Scientist: One loop tryptophan stands out on the ethyl tert-butyl ether degradation protein EthD, from Alphaproteobacteria: broad, flat and greasy, next to a set of strands. What does a minibinder need around it? Here are the two chains.

Target, EthD: MGLYTYVAFICPTPGREEEFDHWYDTVHMPDVARMPGVVSARRFHIERIKTKDWEPPAWRSMAIYELETDDPEITLAAIREASGTDIMPLSDAMTKDGMLTIVGRPTASIG

Starting binder, 82 residues: SDERREAIREIFEENFGEDAEEVLEFLEENADYEDVDLEVHGDRGEDEDGEKKYIAFVFFEDEDGNIYIYLFNYEDAEEEEQ

The two are predicted to dock like this:
């Protein structure tokens, strides 16, 4: 059993940011949190993002899910199978254009 | 305090190597290091097309709850084989 993170940088559909925030927080994040291995979920509105030597998509949102699992692929496979079905319905207020997902480990923190 | 700043610098050096100073400058431009909580994350990621990349980022939160992110995508620097 190990600790992992699943991080998603997401763009709302332009002009539908409030709809995106509400849907993500009340529908999508709970649906993802019910997937095997997910033990917590946080979503952040990004105030400012900087990258080196390229222009990032207009990511306005970052979601972080903490996983406790023997194999994070179990969680990711479950999300892929559920996404867009009645188990995890998607909203037109979210666009997949520019979406970036990362599976990794937290490496450091100061709080 | 200088102790906290140095602790943050050490974390950035461990996780971002030669880029650590750029990350520290970004943090200092946006917040006071005494007033931030931060998390560093890194490992392999996938873009919207499923292409695997080495990605590392820090995000930090100021006392007002604003989130700032510096993200490195090292896809062009090297590819690691499994």
């Amino acid at each position: 059993m190990g600790l992992y993170t699943y991080v998603a940088f997401i763009c709302p559909t332009p002009g539908r940011e409030e709809e995106f925030d509400h849907w993500y927080d009340t529908v999508h994040m709970p649906d993802v949190a019910r997937m095997p291995g997910v033990v917590s979920a946080r979503r952040f509105h990004i105030e400012r993002i900087k990258t080196k030597d390229w222009e990032p998509p207009a990511w306005r949102s970052m979601a972080i899910y903490e996983l406790e699992t023997d194999d994070p692929e179990i969680t990711l496979a479950a999300i892929r199978e559920a996404s867009g079905t009645d188990i995890m319905p998607l909203s037109d207020a979210m666009t997949k254009d520019g979406m970036l997902t990362i599976v990794g480990r937290p490496t450091a923190s100061i709080g | 305090s200088d102790e906290r700043r140095e602790a943050i610098r050490e974390i950035f050096e461990e996780n971002f190597g030669e880029d650590a100073e750029e990350v520290l400058e970004f943090l200092e431009e946006n917040a006071d290091y005494e007033d931030v909580d931060l998390e560093v994350h890194g490992d392999r990621g996938e873009d919207e097309d499923g292409e695997k990349k080495y990605i590392a980022f820090v995000f930090f939160e100021d006392e007002d709850g604003n989130i700032y992110i510096y993200l490195f995508n090292y896809e062009d620097a090297e590819e690691e084989e499994q």

Colleague: That tryptophan is W54 of the target, and the binder's L71 and N73, both on strand 3, rest against it. Around it the target offers greasy side chains such as F9 and I102, positive ones such as R42, R48 and K52, and strand edges that pair with the binder's strands 1 and 3. Two binder helices cover the rest. Nothing here is measured in a lab: the structures are computed, and each effect is called from a structure prediction model's interface score.

Scientist: Start with a double mutant: D to N at position 37, on strand 1, and L to K at position 71.

Colleague: It is predicted to diminish binding strongly, so the starting design stays the baseline. There, D37 packs against the target's G111, while L71 covers F9, T51 and W54 and pairs through its backbone with K50. In the mutant, neither residue has a placement the model trusts. Lysine probably suits position 71 poorly, since it brings a charge to a greasy patch, but the pair doesn't show which substitution does the harm.

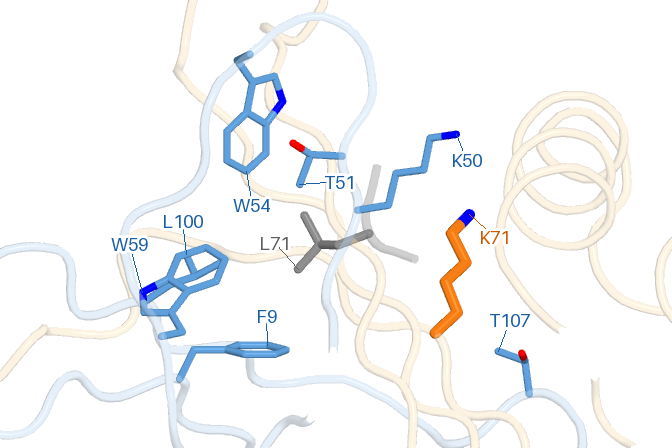
Close-up of L to K at position 71, laid onto the earlier design's pose, with the old side chain gray, the new one orange, and target residues F9, K50, T51, W54, W59, L100 and T107 blue. Dashes in these pictures mark polar contacts in a single prediction; a bond that most other predictions lack is treated as absent in the text.

Scientist: Next, L to N at position 38, on strand 1, with F to L at position 57, on strand 2.

Colleague: Binding is again predicted to diminish by a large margin. L38 pairs with the target's I110 through its backbone and also packs on it. F57 sits among V7, F9, M62 and I102. The mutant's contacts can't be read with confidence. A likely factor is polar asparagine replacing a greasy side chain beside I110, though F57 changes too. The baseline is unchanged.

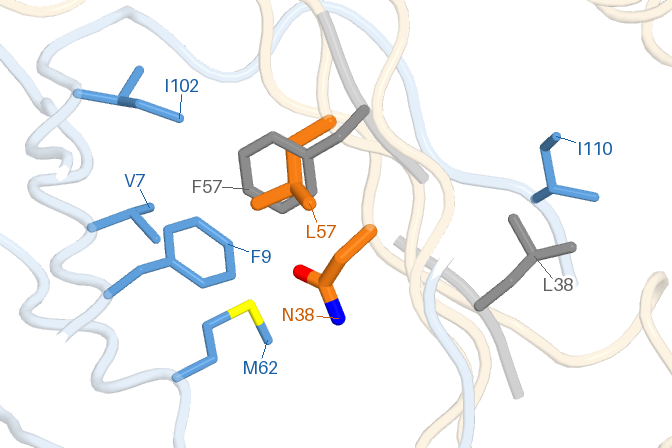
Close-up of F to L at position 57 and L to N at position 38, with target residues V7, F9, M62, I102 and I110.

Scientist: What about A to P at position 7, on helix 1, plus Y to I at position 68, on strand 3?

Colleague: This pair is predicted to greatly diminish binding, and it is dropped. A7 makes only a light contact with the target's I110, whereas Y68 lies against E47 and R48. The model gives no dependable position for either replacement. Proline often disturbs a helix, which may matter more than the small contact lost at position 7, but the two effects can't be separated.

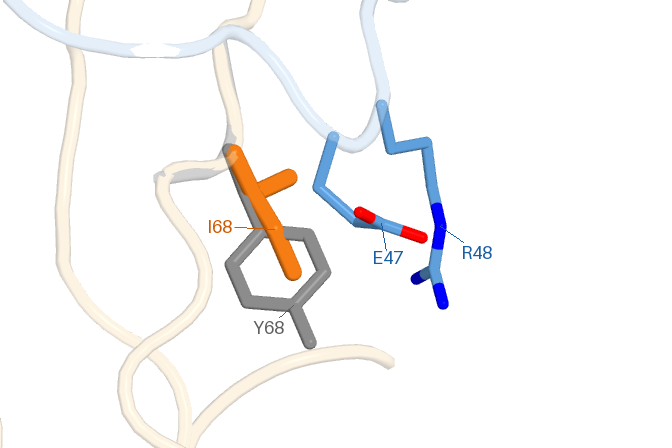
Close-up of Y to I at position 68, with target residues E47 and R48.

Scientist: Now two glutamates on strand 1: E to H at position 39 and E to Q at position 46.

Colleague: The mutant is predicted to diminish binding, plainly but less drastically. E39 forms a salt bridge with the target's R42; H39 merely grazes A108 and S109. Q46 keeps the backbone pairing with T101 that E46 had. Losing the negative charge facing R42 probably costs something, even though the binder's E61 now reaches that arginine. Neither substitution is tested alone, and the baseline holds.

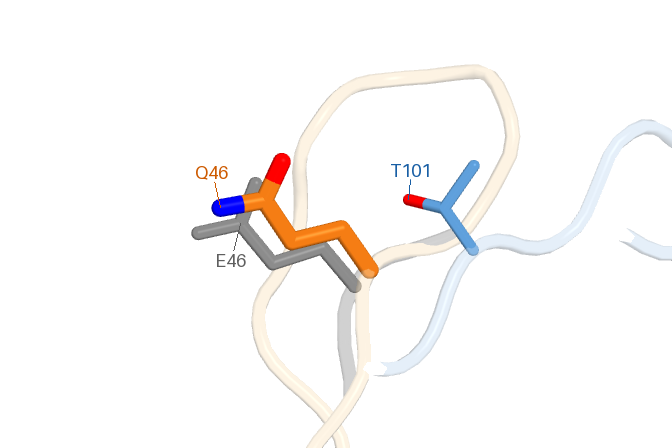
Close-up of E to Q at position 46, with target residue T101.

Scientist: And N to K at position 66, on strand 3, by itself?

Colleague: That one is predicted to leave binding about unchanged, so it isn't carried forward. N66 packs against the target's E47, and K66 does the same. Lysine's positive charge should be compatible with that glutamate, but no clear gain follows.

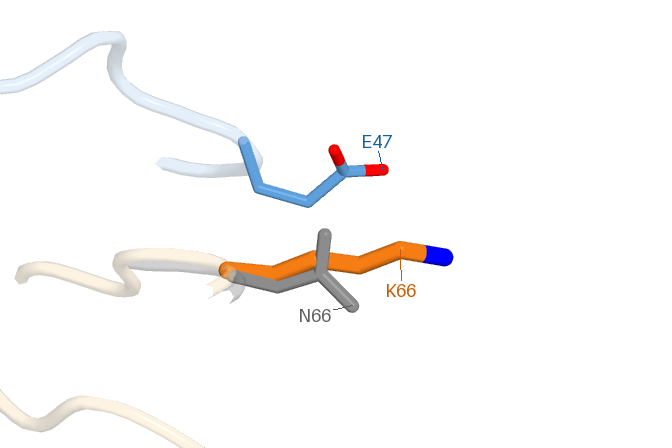
Close-up of N to K at position 66, with target residue E47.

Scientist: Back to position 37, this time D to L alone.

Colleague: A large loss: the single substitution is predicted to diminish binding severely. D37 packs on G111 near the end of the target chain, and the model can't place L37 reliably. One contact with a glycine doesn't explain so big a drop, so the cause stays open. The baseline is still the starting design.

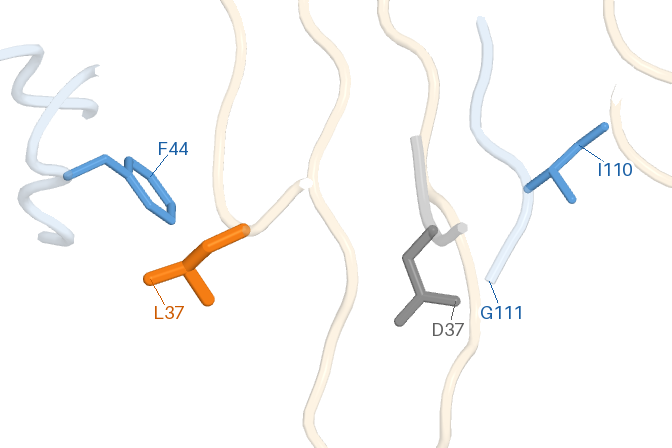
Close-up of D to L at position 37, laid onto the earlier design's pose, with target residues F44, I110 and G111.

Scientist: On strand 2, consider I to F at position 55.

Colleague: This substitution is predicted to boost binding, and the mutant becomes the baseline. I55 packs on the target's L100 and I102, and F55 keeps both partners. The larger aromatic ring probably covers more of that greasy surface. Nearby, L71 trades F9 for I49 and W59, while N15 on helix 1 loses its hydrogen bond to T107.

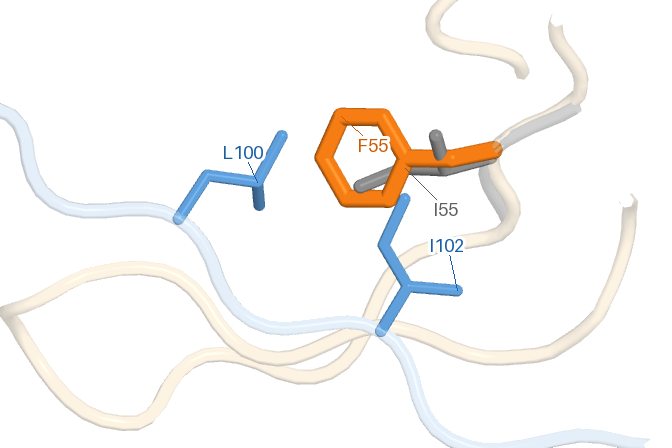
Close-up of I to F at position 55, with target residues L100 and I102.

Scientist: With F55 in place, take E to Q at position 46 together with L to A at position 71.

Colleague: Binding is predicted to diminish sharply, so this mutant is set aside. Before the change, L71 packs on the target's I49, T51, W54 and W59 and pairs with K50 through its backbone; E46 pairs with T101. Afterwards, neither site is modelled with confidence. Alanine is much smaller than leucine and probably leaves the tryptophans poorly covered, but position 46 changes as well.

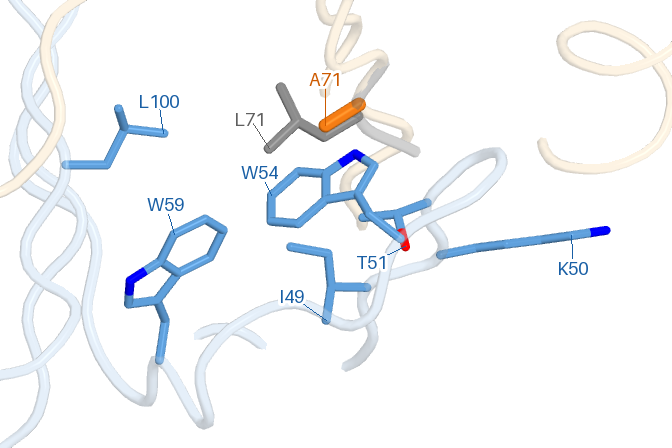
Close-up of L to A at position 71, with target residues I49, K50, T51, W54, W59 and L100.

Scientist: Then E to R at position 39, combined with N to S at position 66.

Colleague: The pair is predicted to diminish binding heavily. E39 has its salt bridge to the target's R42, and R39 bonds with the target's E66 instead. S66 just brushes E47, where N66 packs. The new arginine swaps attraction for repulsion near R42, a plausible cost. F57 also loses contact with F9 and M62. The F55 design remains the baseline, with the two effects unseparated.

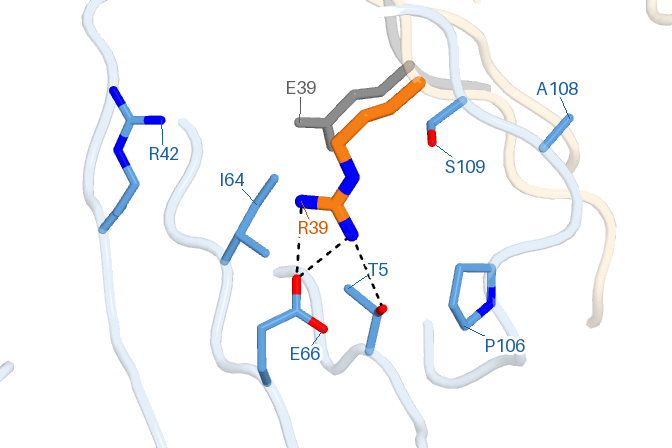
Close-up of E to R at position 39, with target residues T5, R42, I64, E66, P106, A108 and S109.

Scientist: Another pair: H to Y at position 41, on strand 1, and I to V at position 67, on strand 3.

Colleague: It is predicted to diminish binding, by a plain margin. H41 has only light contacts with T5, I64 and T107, while Y41 packs on T5 and P106. V67 keeps I67's packing on F44 and its backbone pairing with E47 and R48. So the changed sites themselves don't explain the loss. Packing slips elsewhere, with F57 leaving M62 and L71 leaving I49. The mutant isn't kept.

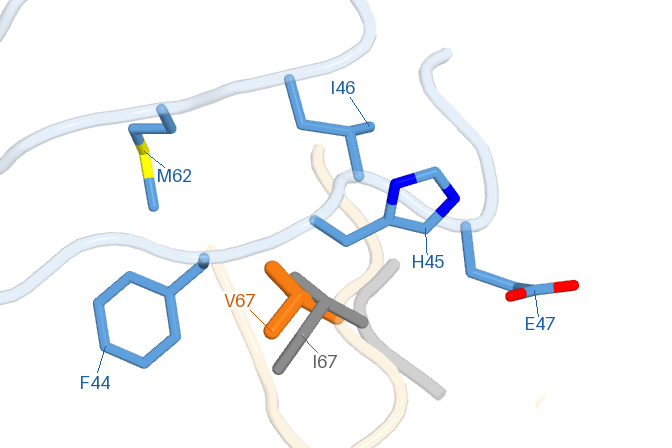
Close-up of I to V at position 67, with target residues F44, H45, I46, E47 and M62.

Scientist: How about R to V at position 44, on strand 1, alone?

Colleague: Binding is predicted to stay about level, and the baseline doesn't move. Both R44 and V44 pair with the target's V103 through the backbone. Since the arginine side chain has no listed contact of its own, losing its charge probably matters little.

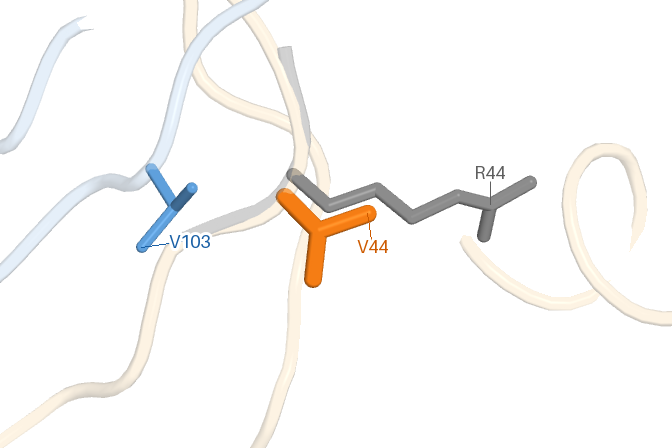
Close-up of R to V at position 44, with target residue V103.

Scientist: Two changes near I110 now: V to Y at position 36, in a loop, and L to F at position 38.

Colleague: Together they are predicted to diminish binding by a wide margin. V36 touches I110 lightly; L38 packs on it and pairs with its backbone. Neither new residue gets a trustworthy placement. Two bulkier side chains may crowd this spot, though the pair can't say which is worse. The baseline stands.

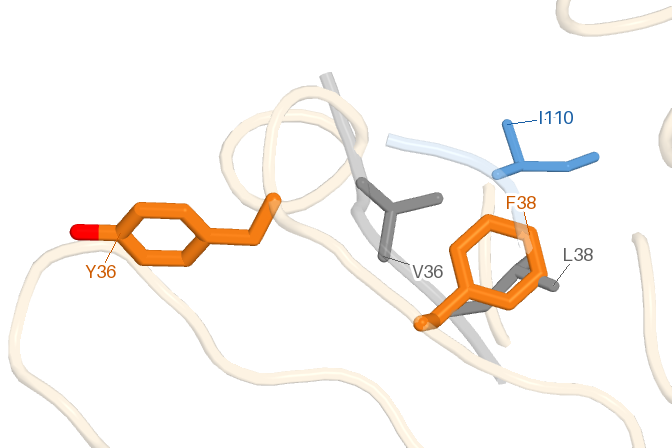
Close-up of L to F at position 38 and V to Y at position 36, with target residue I110.

Scientist: Position 57 again, F to L, now with I to V at position 67.

Colleague: The prediction is diminished binding, a plain loss, so the F55 design continues. F57 packs on V7, F9, M62 and I102, but L57 holds only V7 and M62. A smaller side chain without the ring probably covers less of this greasy pocket. V67 keeps its direct contacts, as in the earlier pair, yet its own effect remains unisolated.

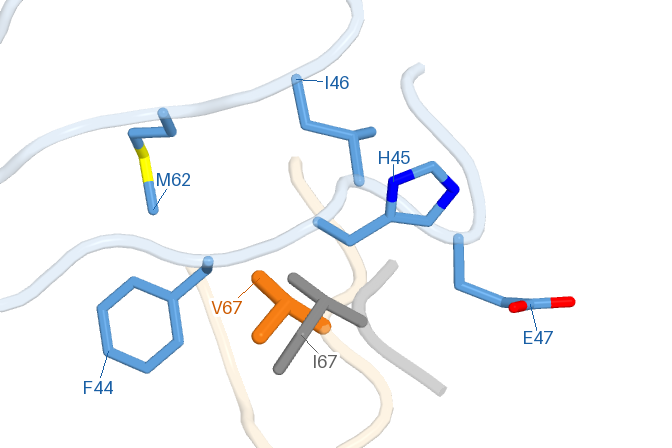
Close-up of I to V at position 67, with target residues F44, H45, I46, E47 and M62.

Scientist: What happens with D to G at position 43, on strand 1, and I to P at position 69, on strand 3?

Colleague: This mutant is predicted to boost binding and becomes the baseline. D43's packing on G104 fades to light touches from G43. P69 keeps F9, I46 and I49 but gives up M62 and the backbone bond to R48, retaining the one to K50. Proline can make fewer backbone hydrogen bonds, which fits that loss but not the gain. Next door, I67 picks up a backbone bond to H45 and packs on I46. The contacts don't settle which substitution helps.

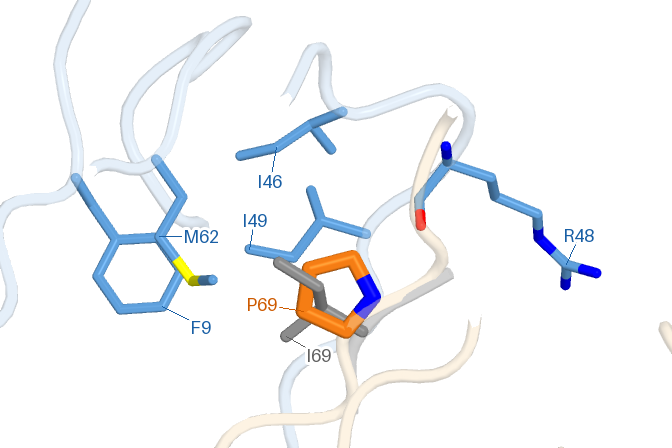
Close-up of I to P at position 69, with target residues F9, I46, R48, I49 and M62.

Scientist: On helix 2, try E to Q at position 29.

Colleague: No real change is predicted in binding, and the substitution isn't adopted. E29 only skims the target's R48, and Q29 has no lasting contact. Glutamine gives up the negative charge, but so slight a touch probably contributes little.

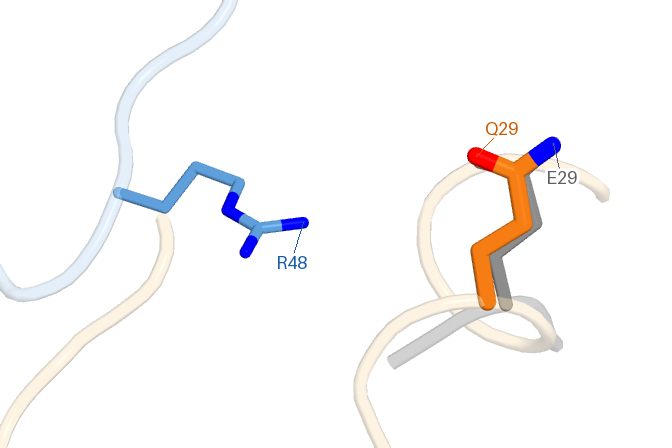
Close-up of E to Q at position 29, with target residue R48.

Scientist: Next, I to V at position 11, on helix 1, with R to V at position 44 once more.

Colleague: The pair is predicted to boost binding, and it replaces the baseline. I11 packs on A108 and I110; the smaller V11 keeps only I110. V44 holds the backbone pairing with V103. These contacts don't explain the gain. R to V at position 44 is neutral alone, but on an earlier baseline, so the credit can't simply pass to V11.

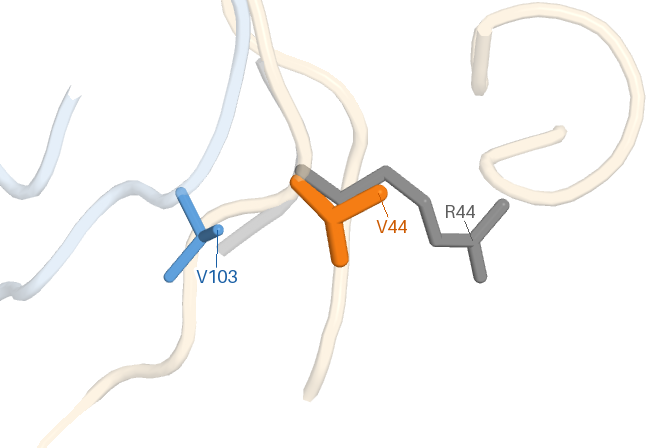
Close-up of R to V at position 44, with target residue V103.

Scientist: And D to L at position 19, on helix 2, with L to V at position 38?

Colleague: That combination is predicted to diminish binding drastically, so the baseline stays put. D19 forms a salt bridge with the target's K52, which L19 only grazes. V38 keeps the backbone pairing with I110 but not the packing. An uncharged leucine can't replace the attraction to K52, a likely part of the loss. Strand 1 also loosens, with G42 losing its backbone pairing to R105.

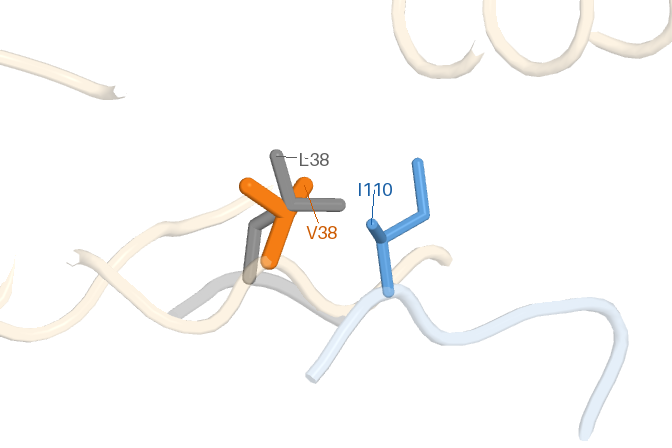
Close-up of L to V at position 38, with target residue I110.

Scientist: Which design ends up best?

Colleague: The one carrying V11, G43, V44, F55 and P69. It is predicted to bind far better than the starting design, though whether it really binds is unknown.

Best design: SDERREAIREVFEENFGEDAEEVLEFLEENADYEDVDLEVHGGVGEDEDGEKKYFAFVFFEDEDGNIYPYLFNYEDAEEEEQ

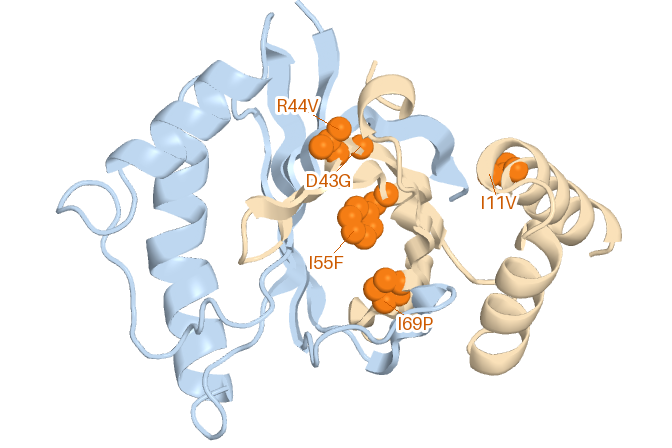
The whole final complex, with the target pale blue, the binder pale orange, and the side chains that differ from the start shown as orange spheres.

Scientist: So what does this target want from a binder?

Colleague: The predictions favor greasy side chains over the greasy patches. Position 55 is the clearest case: phenylalanine beats isoleucine on its own, and in the final model it touches W54, L100 and I102. Leucine is favored at 71, against W54 and W59, and at 38, against I110. Phenylalanine is favored at 57. Every replacement tried at those three positions loses, but always alongside another change.

Charge should answer the target's positive residues. The models favor glutamate at 39 facing R42, and aspartate at 19 facing K52, again with evidence only from pairs. Aspartate is also favored at 37: leucine alone is very costly there, for reasons the contacts don't show.

Strands 1 and 3 should keep their backbone pairing with the target. Proline at 69 is compatible with that, at least together with glycine at 43. Positions 29, 44 and 66 look more forgiving, since one single substitution at each changes little.

What the predictions advise against is a lysine or a small alanine at 71, a polar asparagine at 38, and a positive charge at 39.